# Questions for a nanobody on a GOLD-domain surface

## The target and its site

What is the target? It is a GOLD domain-containing protein from the archaeon Caldisphaera, and the sequence shown may be only one domain of it.

Target sequence: MGGIYYYFSNQFHKVTLFSSKVIVNWPLNYGDVLLINFTIPNSSKYAYVTGSYISSNNVICNILNQNQYELLIKNFTEFVKSKDYVWSSGNSKGFGLFVKLPPGKYYIIFYNNNTNTQDELSVLNDITLYYK

What is the binder? It is a nanobody, a single antibody domain, numbered here simply in order along the chain.

Starting design: QVQLVESGGGLVQAGGSLRLSCAASGFTFSSNDFHWYRQAPGKEREWVAAITSRKGSTHYADSVKGRFTISRDNAKNTVYLQMNSLKPEDTAVYYCNVLIPGDSPDEGQYWGQGTQVTVSS

Predicted complex (target, then binder):
């Protein structure tokens, strides 16, 4: 049995979460949220989310875990005041993200925290989960 | 090895202009979107501008729109940030950034060392 060499692909599993071909013309009123969810398997040794976007108006992008997401859906105003998130872009018209994450359930959200304005969100680089 | 090297920063009076350069190597330049960020002392890093690979479309933060222009030269593997009508609040270290998903744990996001811009009143 000795001497057989296995080639393990050291490739990440790749999951497109939000495609770069999508332009979302979204009137993000206070309380409205664009939401994408994903799960990183418990067997994963390494995982990250990467991608980039621009928006016609300032938006906030957050990554949330399950508990933080539960606060969001229970009380949006309290969620915003909490500043409780795994990651945040801050308030910006664009951002590139690269976020390492442990196994678990996560949510990527976009929202406008200022006024009821129409936003056009464009994904420049696919927002993508890589894990292995 | 991916490298981004910013240059062109310096001291300038308010109302003046500077052109920043970001020289890129170690990857296929023409296939990637580029971003400029800046970080002032005691503040979080702020997104400034982006330029796409395909159509070269450009995008800007409100604070710089109309004053800054991002451009790229695929033949020189260089991204530029032309900064006109500079204000003291533009004082920051400016960083070039690219996101390149890769097949190794250390790949994904690359920054230059930054170049200091100081605008005196």
């Amino acid at each position: 049995m000795g001497g057989i060499y296995y080639y393990f692909s050291n490739q990440f599993h790749k999951v497109t979460l939000f495609s770069s071909k999508v332009i979302v013309n979204w009137p993000l009123n206070y309380g409205d949220v664009l939401l994408i969810n994903f799960t990183i398997p418990n067997s994963s040794k390494y995982a990250y989310v990467t991608g980039s976007y621009i928006s016609s108006n300032n938006v906030i992008c957050n990554i949330l875990n399950q508990n933080q997401y539960e606060l969001l859906i229970k009380n949006f105003t309290e969620f915003v005041k909490s500043k409780d998130y795994v990651w945040s872009s801050g308030n910006s018209k664009g951002f590139g993200l690269f976020v390492k994450l442990p196994p678990g359930k996560y949510y990527i959200i976009f929202y406008n925290n200022n006024t009821n304005t129409q936003d056009e969100l464009s994904v420049l680089n696919d927002i993508t989960l890589y894990y292995k | 090895q991916v490298q981004l090297v910013e240059s062109g920063g310096g001291l300038v009076q308010a109302g003046g202009s500077l052109r920043l350069s970001c020289a890129a190597s170690g990857f296929t330049f023409s296939s990637n979107d580029f971003h400029w960020y800046r970080q002032a002392p005691g503040k979080e890093r702020e997104w400034v501008a982006a330029i796409t690979s395909r159509k070269g479309s450009t995008h800007y933060a409100d604070s710089v729109k109309g004053r800054f222009t991002i451009s790229r030269d695929n033949a020189k593997n260089t991204v530029y940030l032309q900064m006109n009508s500079l204000k003291p609040e533009d004082t920051a270290v400016y960083y070039c950034n690219v996101l390149i998903p890769g097949d190794s744990p250390d790949e994904g996001q690359y920054w230059g060392q930054g170049t200091q811009v100081t605008v005196s009143s």

How far can the answers be trusted? Both the structures and the effects on binding are computed, and no experiment has yet tested them.

What does the site look like? It is mostly strand surface, rich in aromatic residues, with Lys93 adding a positive charge. In the starting model, the binder's framework holds one side: Tyr37 and Trp47 lie against the target's Phe95, and Asp62 forms a salt bridge with Lys93. In CDR2, His59 meets Ile54. CDR3 covers the rest, with Leu99 against Gly51 and Gly96, Pro101 against Tyr130, Pro105 against Tyr46 and Gln109 against Phe98.

## Where CDR1 and CDR3 meet the target

What happens if Asp33 in CDR1 becomes lysine and Ser104 in CDR3 becomes aspartate (D33K, S104D)? The pair is expected to reduce affinity greatly, so the starting design remains the running best. Asp33 only grazes the target's Leu124 and Asn125, and Ser104 only grazes Phe12. With both mutations, the model no longer places the binder reliably. Reversing the charge at position 33 may contribute, but the two effects cannot be separated.

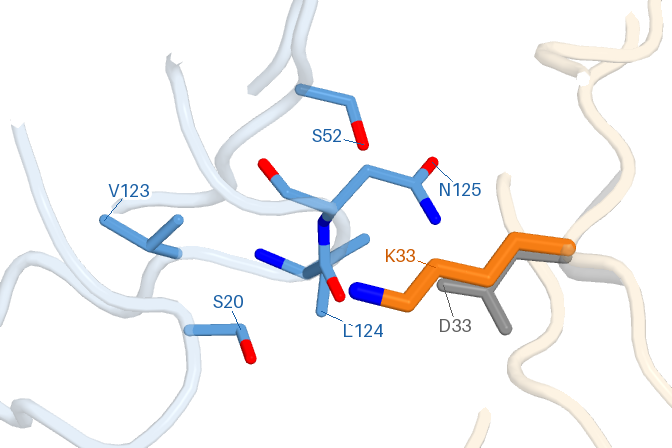
D33K laid onto the earlier design's pose, with the old side chain gray, the new one orange and target residues including Ser52, Leu124 and Asn125 blue. Each close-up shows one of several predicted models, with close polar atoms joined by dashes; the text counts only contacts that most of the models share.

What if two other CDR3 residues change, Pro101 to serine and Asp103 to asparagine (P101S, D103N)? This design is expected to enhance affinity, and both mutations carry forward into the running best. Ser101 keeps the contact with the target's Tyr130. Asn103 goes from a glancing touch on Phe12 and Lys132 to a hydrogen bond with the backbone of Phe12, which plausibly helps. Elsewhere, Asp33 now hydrogen-bonds to Asn125, His59 reaches Leu124, and Leu99 trades Gly51 for Leu97. Pro105 no longer lies against Tyr46.

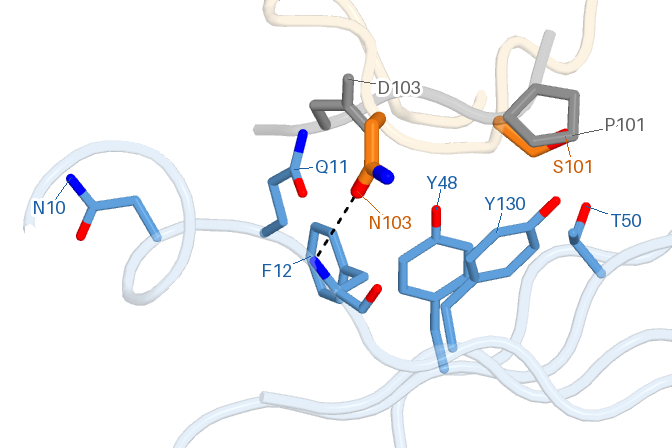
P101S and D103N, shown with target residues including Phe12, Tyr48 and Tyr130.

Can the same loop take two arginines, at Ile100 and Gly102 (I100R, G102R)? Affinity is expected to fall sharply, and the running best is unchanged. Before the change, Ile100 brushes the target's Phe98, while the backbone of Gly102 hydrogen-bonds to Tyr48. Afterward, no dependable binding arrangement is found. Two long, charged side chains in place of a greasy one and a bare glycine probably fit poorly here, though the blame cannot be divided.

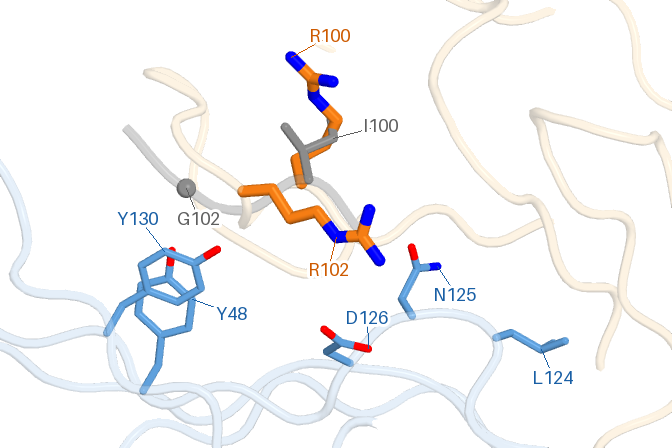
I100R and G102R laid onto the earlier design's pose, near target residues including Tyr48, Leu124 and Tyr130.

## CDR2 alongside its neighbors

What if Thr52 in CDR2 becomes lysine while Ser101 in CDR3 becomes valine (T52K, S101V)? The design is expected to reduce affinity by a large margin, so neither mutation is kept. Yet Lys52 gains hydrogen bonds to the target's Asn125 and the backbone of Leu124, where Thr52 had only rested against Leu124. Val101 leaves Tyr130 for Thr50 and Phe98, and Trp47 swaps Phe95 for Ile54. Losing the Tyr130 and Phe95 contacts may matter, but the contacts alone do not account for so large a drop.

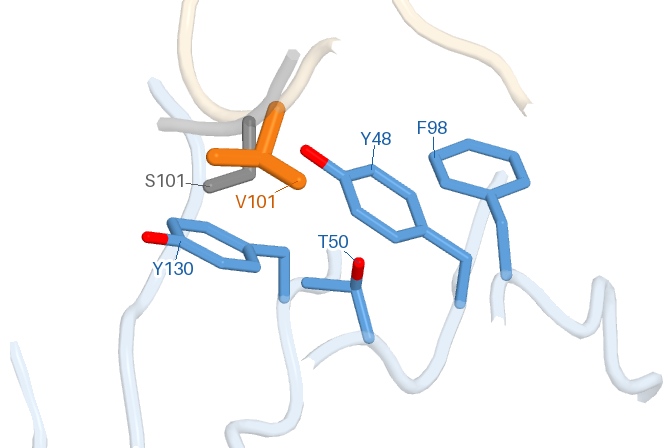
S101V, with the target's Tyr48, Thr50, Phe98 and Tyr130.

How does the binder respond when His35 in CDR1 becomes leucine and Arg54 in CDR2 becomes proline (H35L, R54P)? Affinity is expected to drop greatly, and the running best stands. His35 lightly touches the target's Ser52, Phe95, Gly96 and Leu124, while the Arg54 side chain hydrogen-bonds to the backbone of Leu124. The altered binder has no reliably modeled placement. Proline's side chain cannot replace that hydrogen bond, which is one likely cost, but H35L is not tested separately.

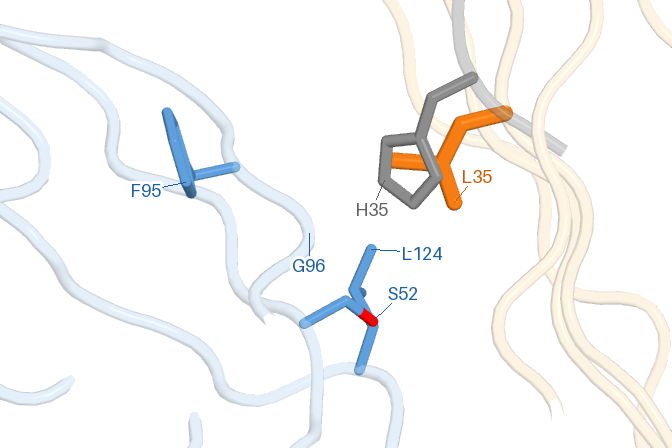
H35L, with the target's Ser52, Phe95, Gly96 and Leu124.

## Late CDR3 and the CDR1 edge

What does a single change of Glu107, late in CDR3, to phenylalanine do (E107F)? It is expected to leave affinity about the same, and the running best keeps glutamate. Glu107 lies against the target's Phe12 and Tyr48 and hydrogen-bonds to Tyr48. Phe107 gives up that bond but adds contacts with Tyr46 and Phe98. The added aromatic contact may roughly offset the lost polar one.

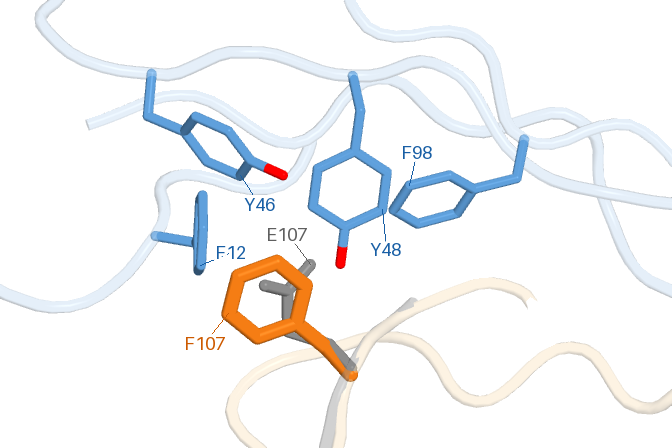
E107F, with the target's Phe12, Tyr46, Tyr48 and Phe98.

Does one extra carbon matter if Asp33 becomes glutamate (D33E)? Little change in affinity is expected, and Asp33 stays. The hydrogen bond passes from the target's Asn125 to Ser52. Gln109 gains a hydrogen bond to the backbone of Gly96, while Ser101 loses Tyr130. Keeping both the negative charge and a polar partner probably explains the near-even result.

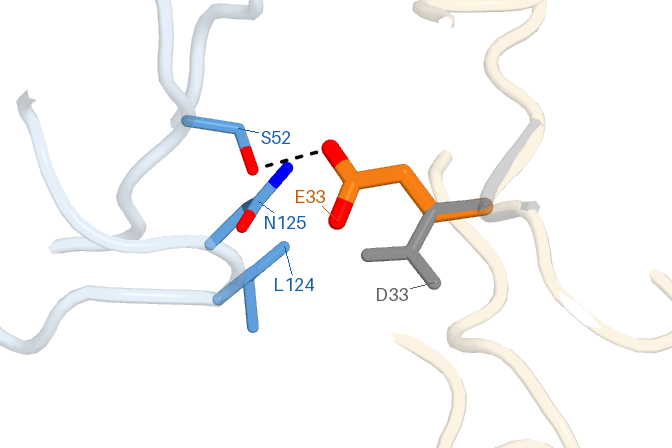
D33E, with the target's Ser52, Leu124 and Asn125.

What if Glu107 becomes arginine and its neighbor Gly108 becomes alanine (E107R, G108A)? Together they are expected to reduce affinity greatly, and the running best is retained. Arg107 holds no lasting contact with the target, so the links to Phe12 and Tyr48 disappear. Ala108 rests on Phe98, which Gly108 only skims. Leu99 also loses Leu97, and Ser101 loses Tyr130. The lost contacts at 107 are a likely part of the cost, although G108A may add its own.

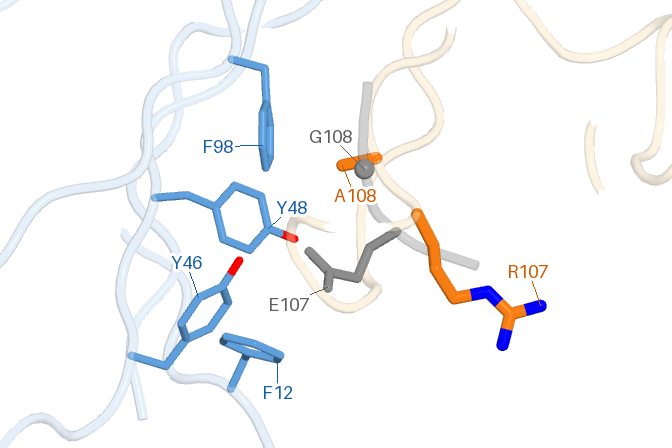
E107R and G108A, near the target's Phe12, Tyr46, Tyr48 and Phe98.

How do His35 to arginine and Leu99 to methionine fare as a pair (H35R, L99M)? A large loss of affinity is expected, and both are dropped. His35 sits lightly beside the target's Ser52, Phe95, Gly96 and Leu124, and Leu99 rests against Gly96 and Leu97. The model finds no trustworthy pose for the new pair. A larger, charged residue at 35 could be hard to accommodate, but L99M may share the blame.

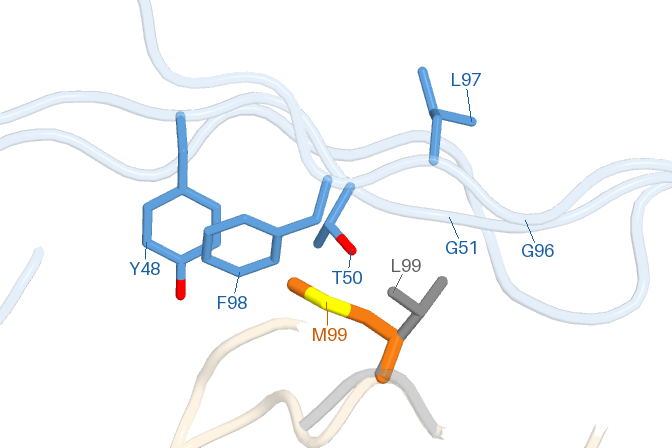
L99M laid onto the earlier design's pose, near target residues including Gly96, Leu97 and Phe98.

What follows when Asp33 becomes valine and Gly102 becomes glutamate (D33V, G102E)? The design is expected to reduce affinity, though less severely than the large losses above, and the running best does not change. Val33 replaces the hydrogen bond to the target's Asn125 with contacts to Leu124 and Asn125. Glu102 has no stable contact, so the backbone hydrogen bond from position 102 to Tyr48 is gone, and Ser101 leaves Tyr130. The missing backbone bond is a plausible cause, not an isolated one.

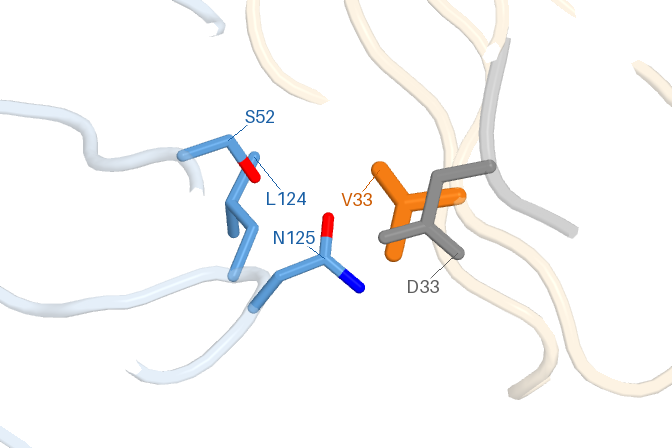
D33V, with the target's Ser52, Leu124 and Asn125.

## CDR3 from 99 to 108

What if Leu99 becomes isoleucine and Ser101 becomes aspartate (L99I, S101D)? This pair is expected to enhance affinity, and both mutations join the running best. Ile99 keeps the target's Gly96 and Leu97 and adds Phe98. Asp101 holds the same contact with Tyr130 that Ser101 had. The wider greasy contact at 99 may explain some of the gain, but the contribution of each mutation is unknown.

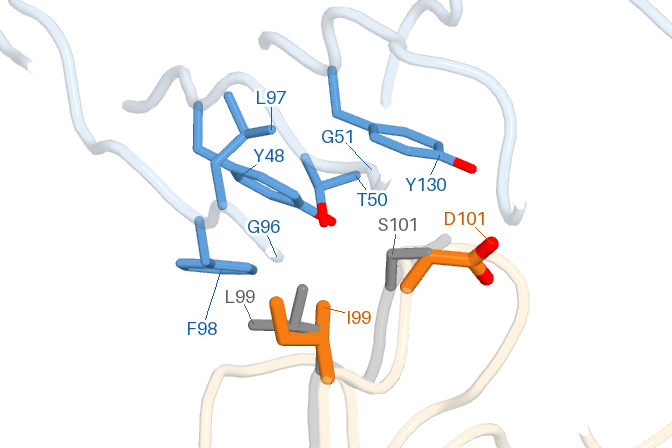
L99I and S101D, near target residues including Gly96, Leu97, Phe98 and Tyr130.

What does E107F do now that Ile99 and Asp101 are in place? In this setting it is expected to enhance affinity, and Phe107 enters the running best. Glu107 touches the target's Phe12 and Tyr48; Phe107 keeps both and adds Thr50, Phe98 and Tyr130. The backbone hydrogen bond of Gly102 moves from Tyr48 to Tyr130, and Lys65 no longer sits close to the like-charged Lys93. A broad aromatic contact probably helps, and the earlier near-even result shows how much the surroundings count.

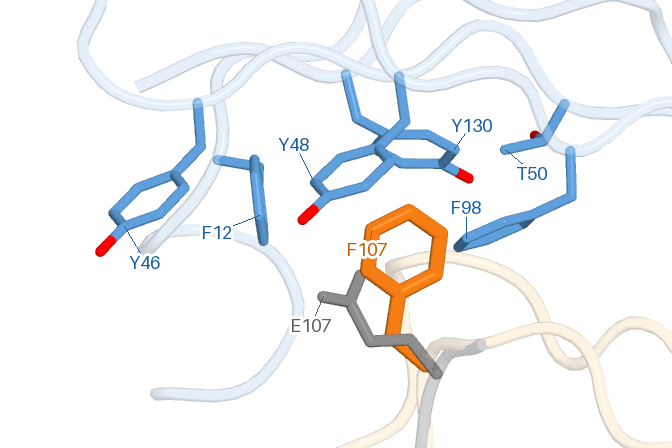
E107F, near target residues including Phe12, Tyr48, Thr50, Phe98 and Tyr130.

Could the bulk move one place along, with Phe107 becoming leucine and Gly108 becoming tyrosine (F107L, G108Y)? Affinity is expected to fall greatly, so Phe107 and Gly108 remain. The binder shifts on the target. Leu107 keeps none of the stable contacts of Phe107, whereas Tyr108 lies against Phe98, and Ile99 loses Leu97. An aromatic ring at 108 does not appear to substitute for one at 107, though the two changes are tested only together.

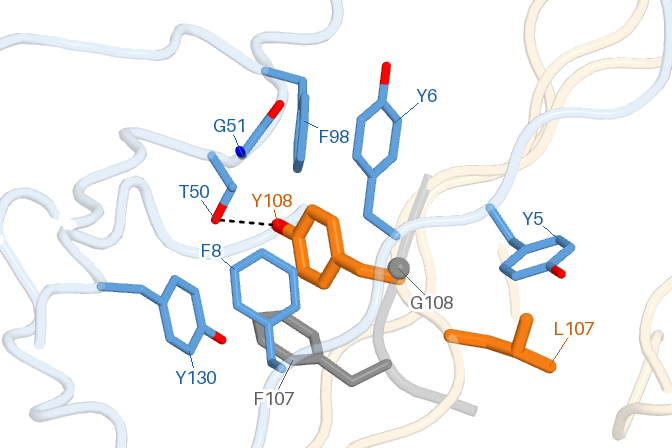
F107L and G108Y, with the old binder laid onto the new pose, near target residues including Thr50, Phe98 and Tyr130.

Is a flexible, greasy side chain enough at 107, with methionine alone replacing phenylalanine (F107M)? It is expected to reduce affinity by a large amount, and the running best keeps Phe107. Met107 still meets the target's Phe12, Tyr48, Phe98 and Tyr130, losing only Thr50, and Asp101 now lies against Tyr130. The loss of the aromatic ring may matter, yet the modest change in contacts does not fully explain the size of the drop.

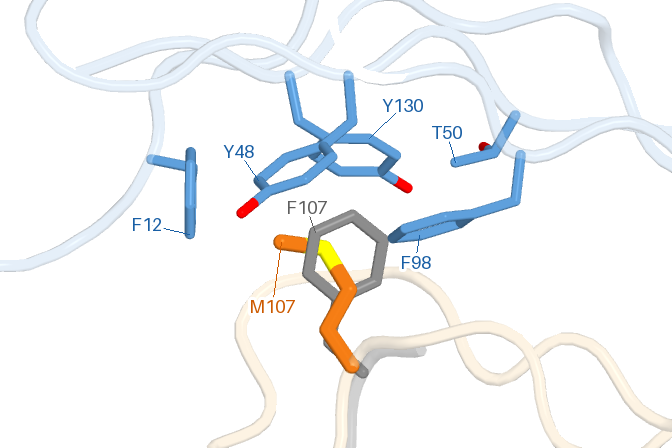
F107M, with the target's Phe12, Tyr48, Thr50, Phe98 and Tyr130.

## CDR1 and CDR3 together

What if CDR1 loses two polar side chains, with Asp33 becoming valine and His35 becoming alanine (D33V, H35A)? Affinity is expected to stay about level, and neither mutation is adopted. In the running best, Asp33 just touches the target's Leu124 and Asn125; Val33 settles against both. Ala35 gives up the faint contacts of His35 with Ser52 and Leu124. Asp101 gains Tyr130 and Asn103 gains Gln11, but Lys65 is again near Lys93. These small gains and losses may balance.

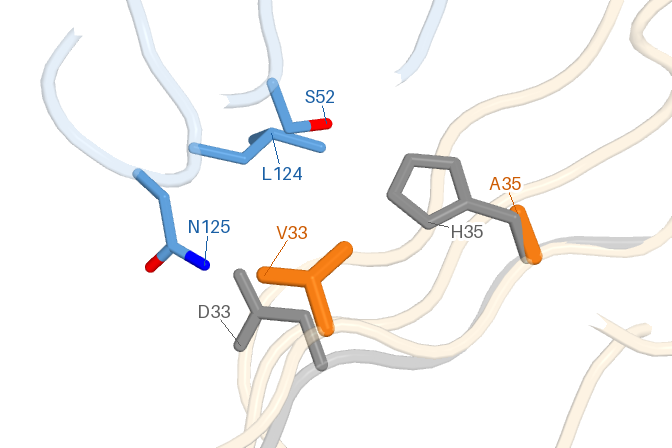
D33V and H35A, with the target's Ser52, Leu124 and Asn125.

How does lysine at 33 behave beside tyrosine at 99 (D33K, I99Y)? The design is expected to reduce affinity greatly, leaving the running best as it was. Lys33 hydrogen-bonds to the backbone of the target's Leu124 and lies against that residue. Tyr99 leaves Gly96, Leu97 and Phe98 for Thr50, Gly51 and Asn125, with a hydrogen bond to the backbone of Gly51. His59 loses Leu124. The larger, more polar Tyr99 probably gives up a useful greasy contact, but D33K could also contribute.

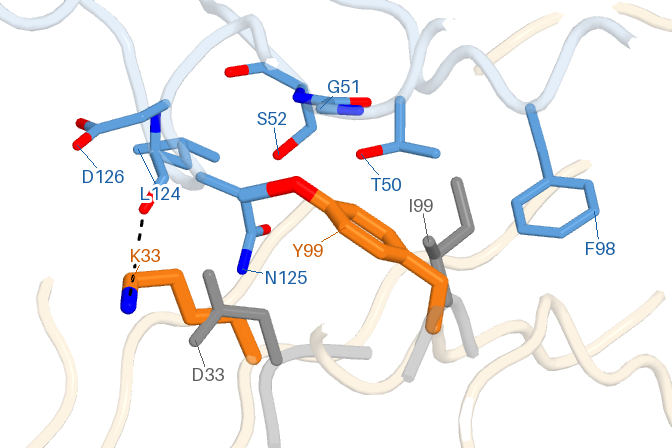
D33K and I99Y, near target residues including Thr50, Gly51, Leu124 and Asn125.

Can Phe107 become isoleucine while Gln109 becomes methionine (F107I, Q109M)? A large reduction in affinity is expected, and both original residues stay. Ile107 holds the target's Phe12 and Tyr48 and gains Tyr46, but loses Thr50, Phe98 and Tyr130. Met109 still rests on Phe98. Asp101 picks up Thr50 and Tyr130, and the Gly102 backbone bond returns to Tyr48. The smaller, non-aromatic residue at 107 is a likely weakness, with Q109M's share unknown.

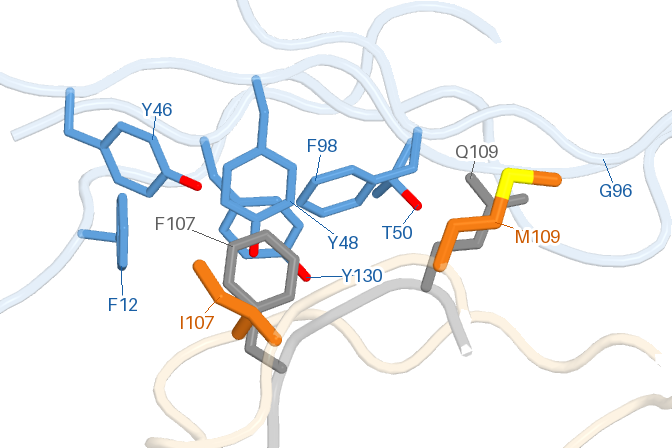
F107I and Q109M, near target residues including Phe12, Tyr48, Phe98 and Tyr130.

What if Asp33 becomes glutamate and Gly108 becomes aspartate (D33E, G108D)? Affinity is expected to fall greatly, and the running best holds. Asp33 only skims the target's Leu124 and Asn125, and Gly108 only skims Phe98. The pair leaves the model without a dependable pose. Because D33E alone made little difference in an earlier background, a charge placed beside Phe98 is the likelier problem, but that remains an inference.

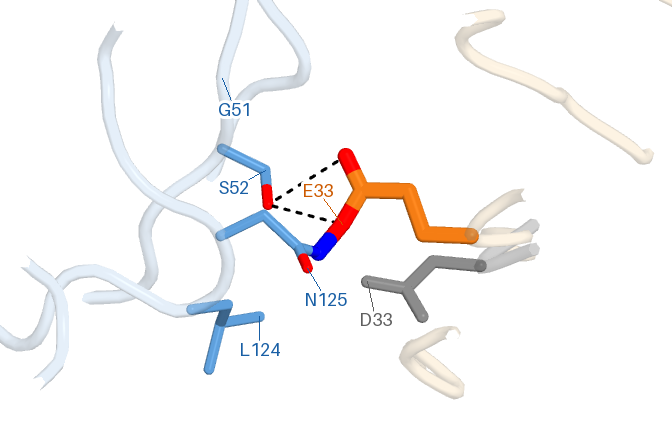
D33E, with the target's Gly51, Ser52, Leu124 and Asn125.

## The whole interface

Which design ends up best? It is the one carrying L99I, P101S followed by S101D, D103N and E107F. It is expected to bind far better than the starting design, and its modeled interface is confident.

Final design: QVQLVESGGGLVQAGGSLRLSCAASGFTFSSNDFHWYRQAPGKEREWVAAITSRKGSTHYADSVKGRFTISRDNAKNTVYLQMNSLKPEDTAVYYCNVIIDGNSPDFGQYWGQGTQVTVSS

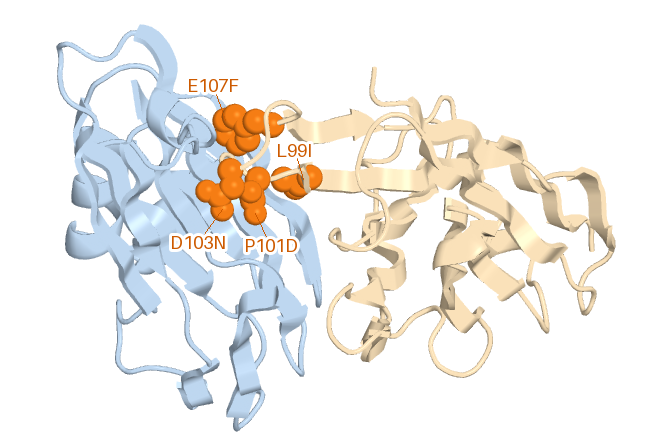
The whole final complex, with the target pale blue, the binder pale orange and the side chains that differ from the start as orange spheres.

## What this target wants from a binder

Which positions carry the interface? In the final model, Tyr37 and Trp47 cover the target's Phe95, Asp62 pairs with Lys93, and His59 meets Ile54 and Leu124. These framework and CDR2 residues were never mutated, so their importance is inferred from contacts alone. In CDR3, Ile99, Phe107 and Gln109 all meet Phe98, while the Gly102 backbone bonds to Tyr130.

What kind of side chain does each CDR3 position need? At 107, the predictions favor phenylalanine once Ile99 and Asp101 are present; methionine alone costs a great deal, and leucine and isoleucine appear only in losing pairs. At 99, they favor a compact, greasy residue such as isoleucine, although it was tested only alongside S101D. Serine and then aspartate at 101, and asparagine at 103, belong to improved pairs, so their separate value is uncertain.

What is best avoided? The predictions speak against replacing Gly102 or Gly108, since every design that does so loses affinity, though always with a second mutation present. Lysine at 33 also appears only in strongly weakened pairs, while glutamate alone, or valine beside H35A, is roughly neutral. At 35, alanine is tolerated in that same pair, but leucine and arginine occur only in designs without a reliable pose. The safest course the predictions suggest is to keep the greasy and aromatic CDR3 contacts, leave the glycines alone, and retest any mutation when its neighbors change.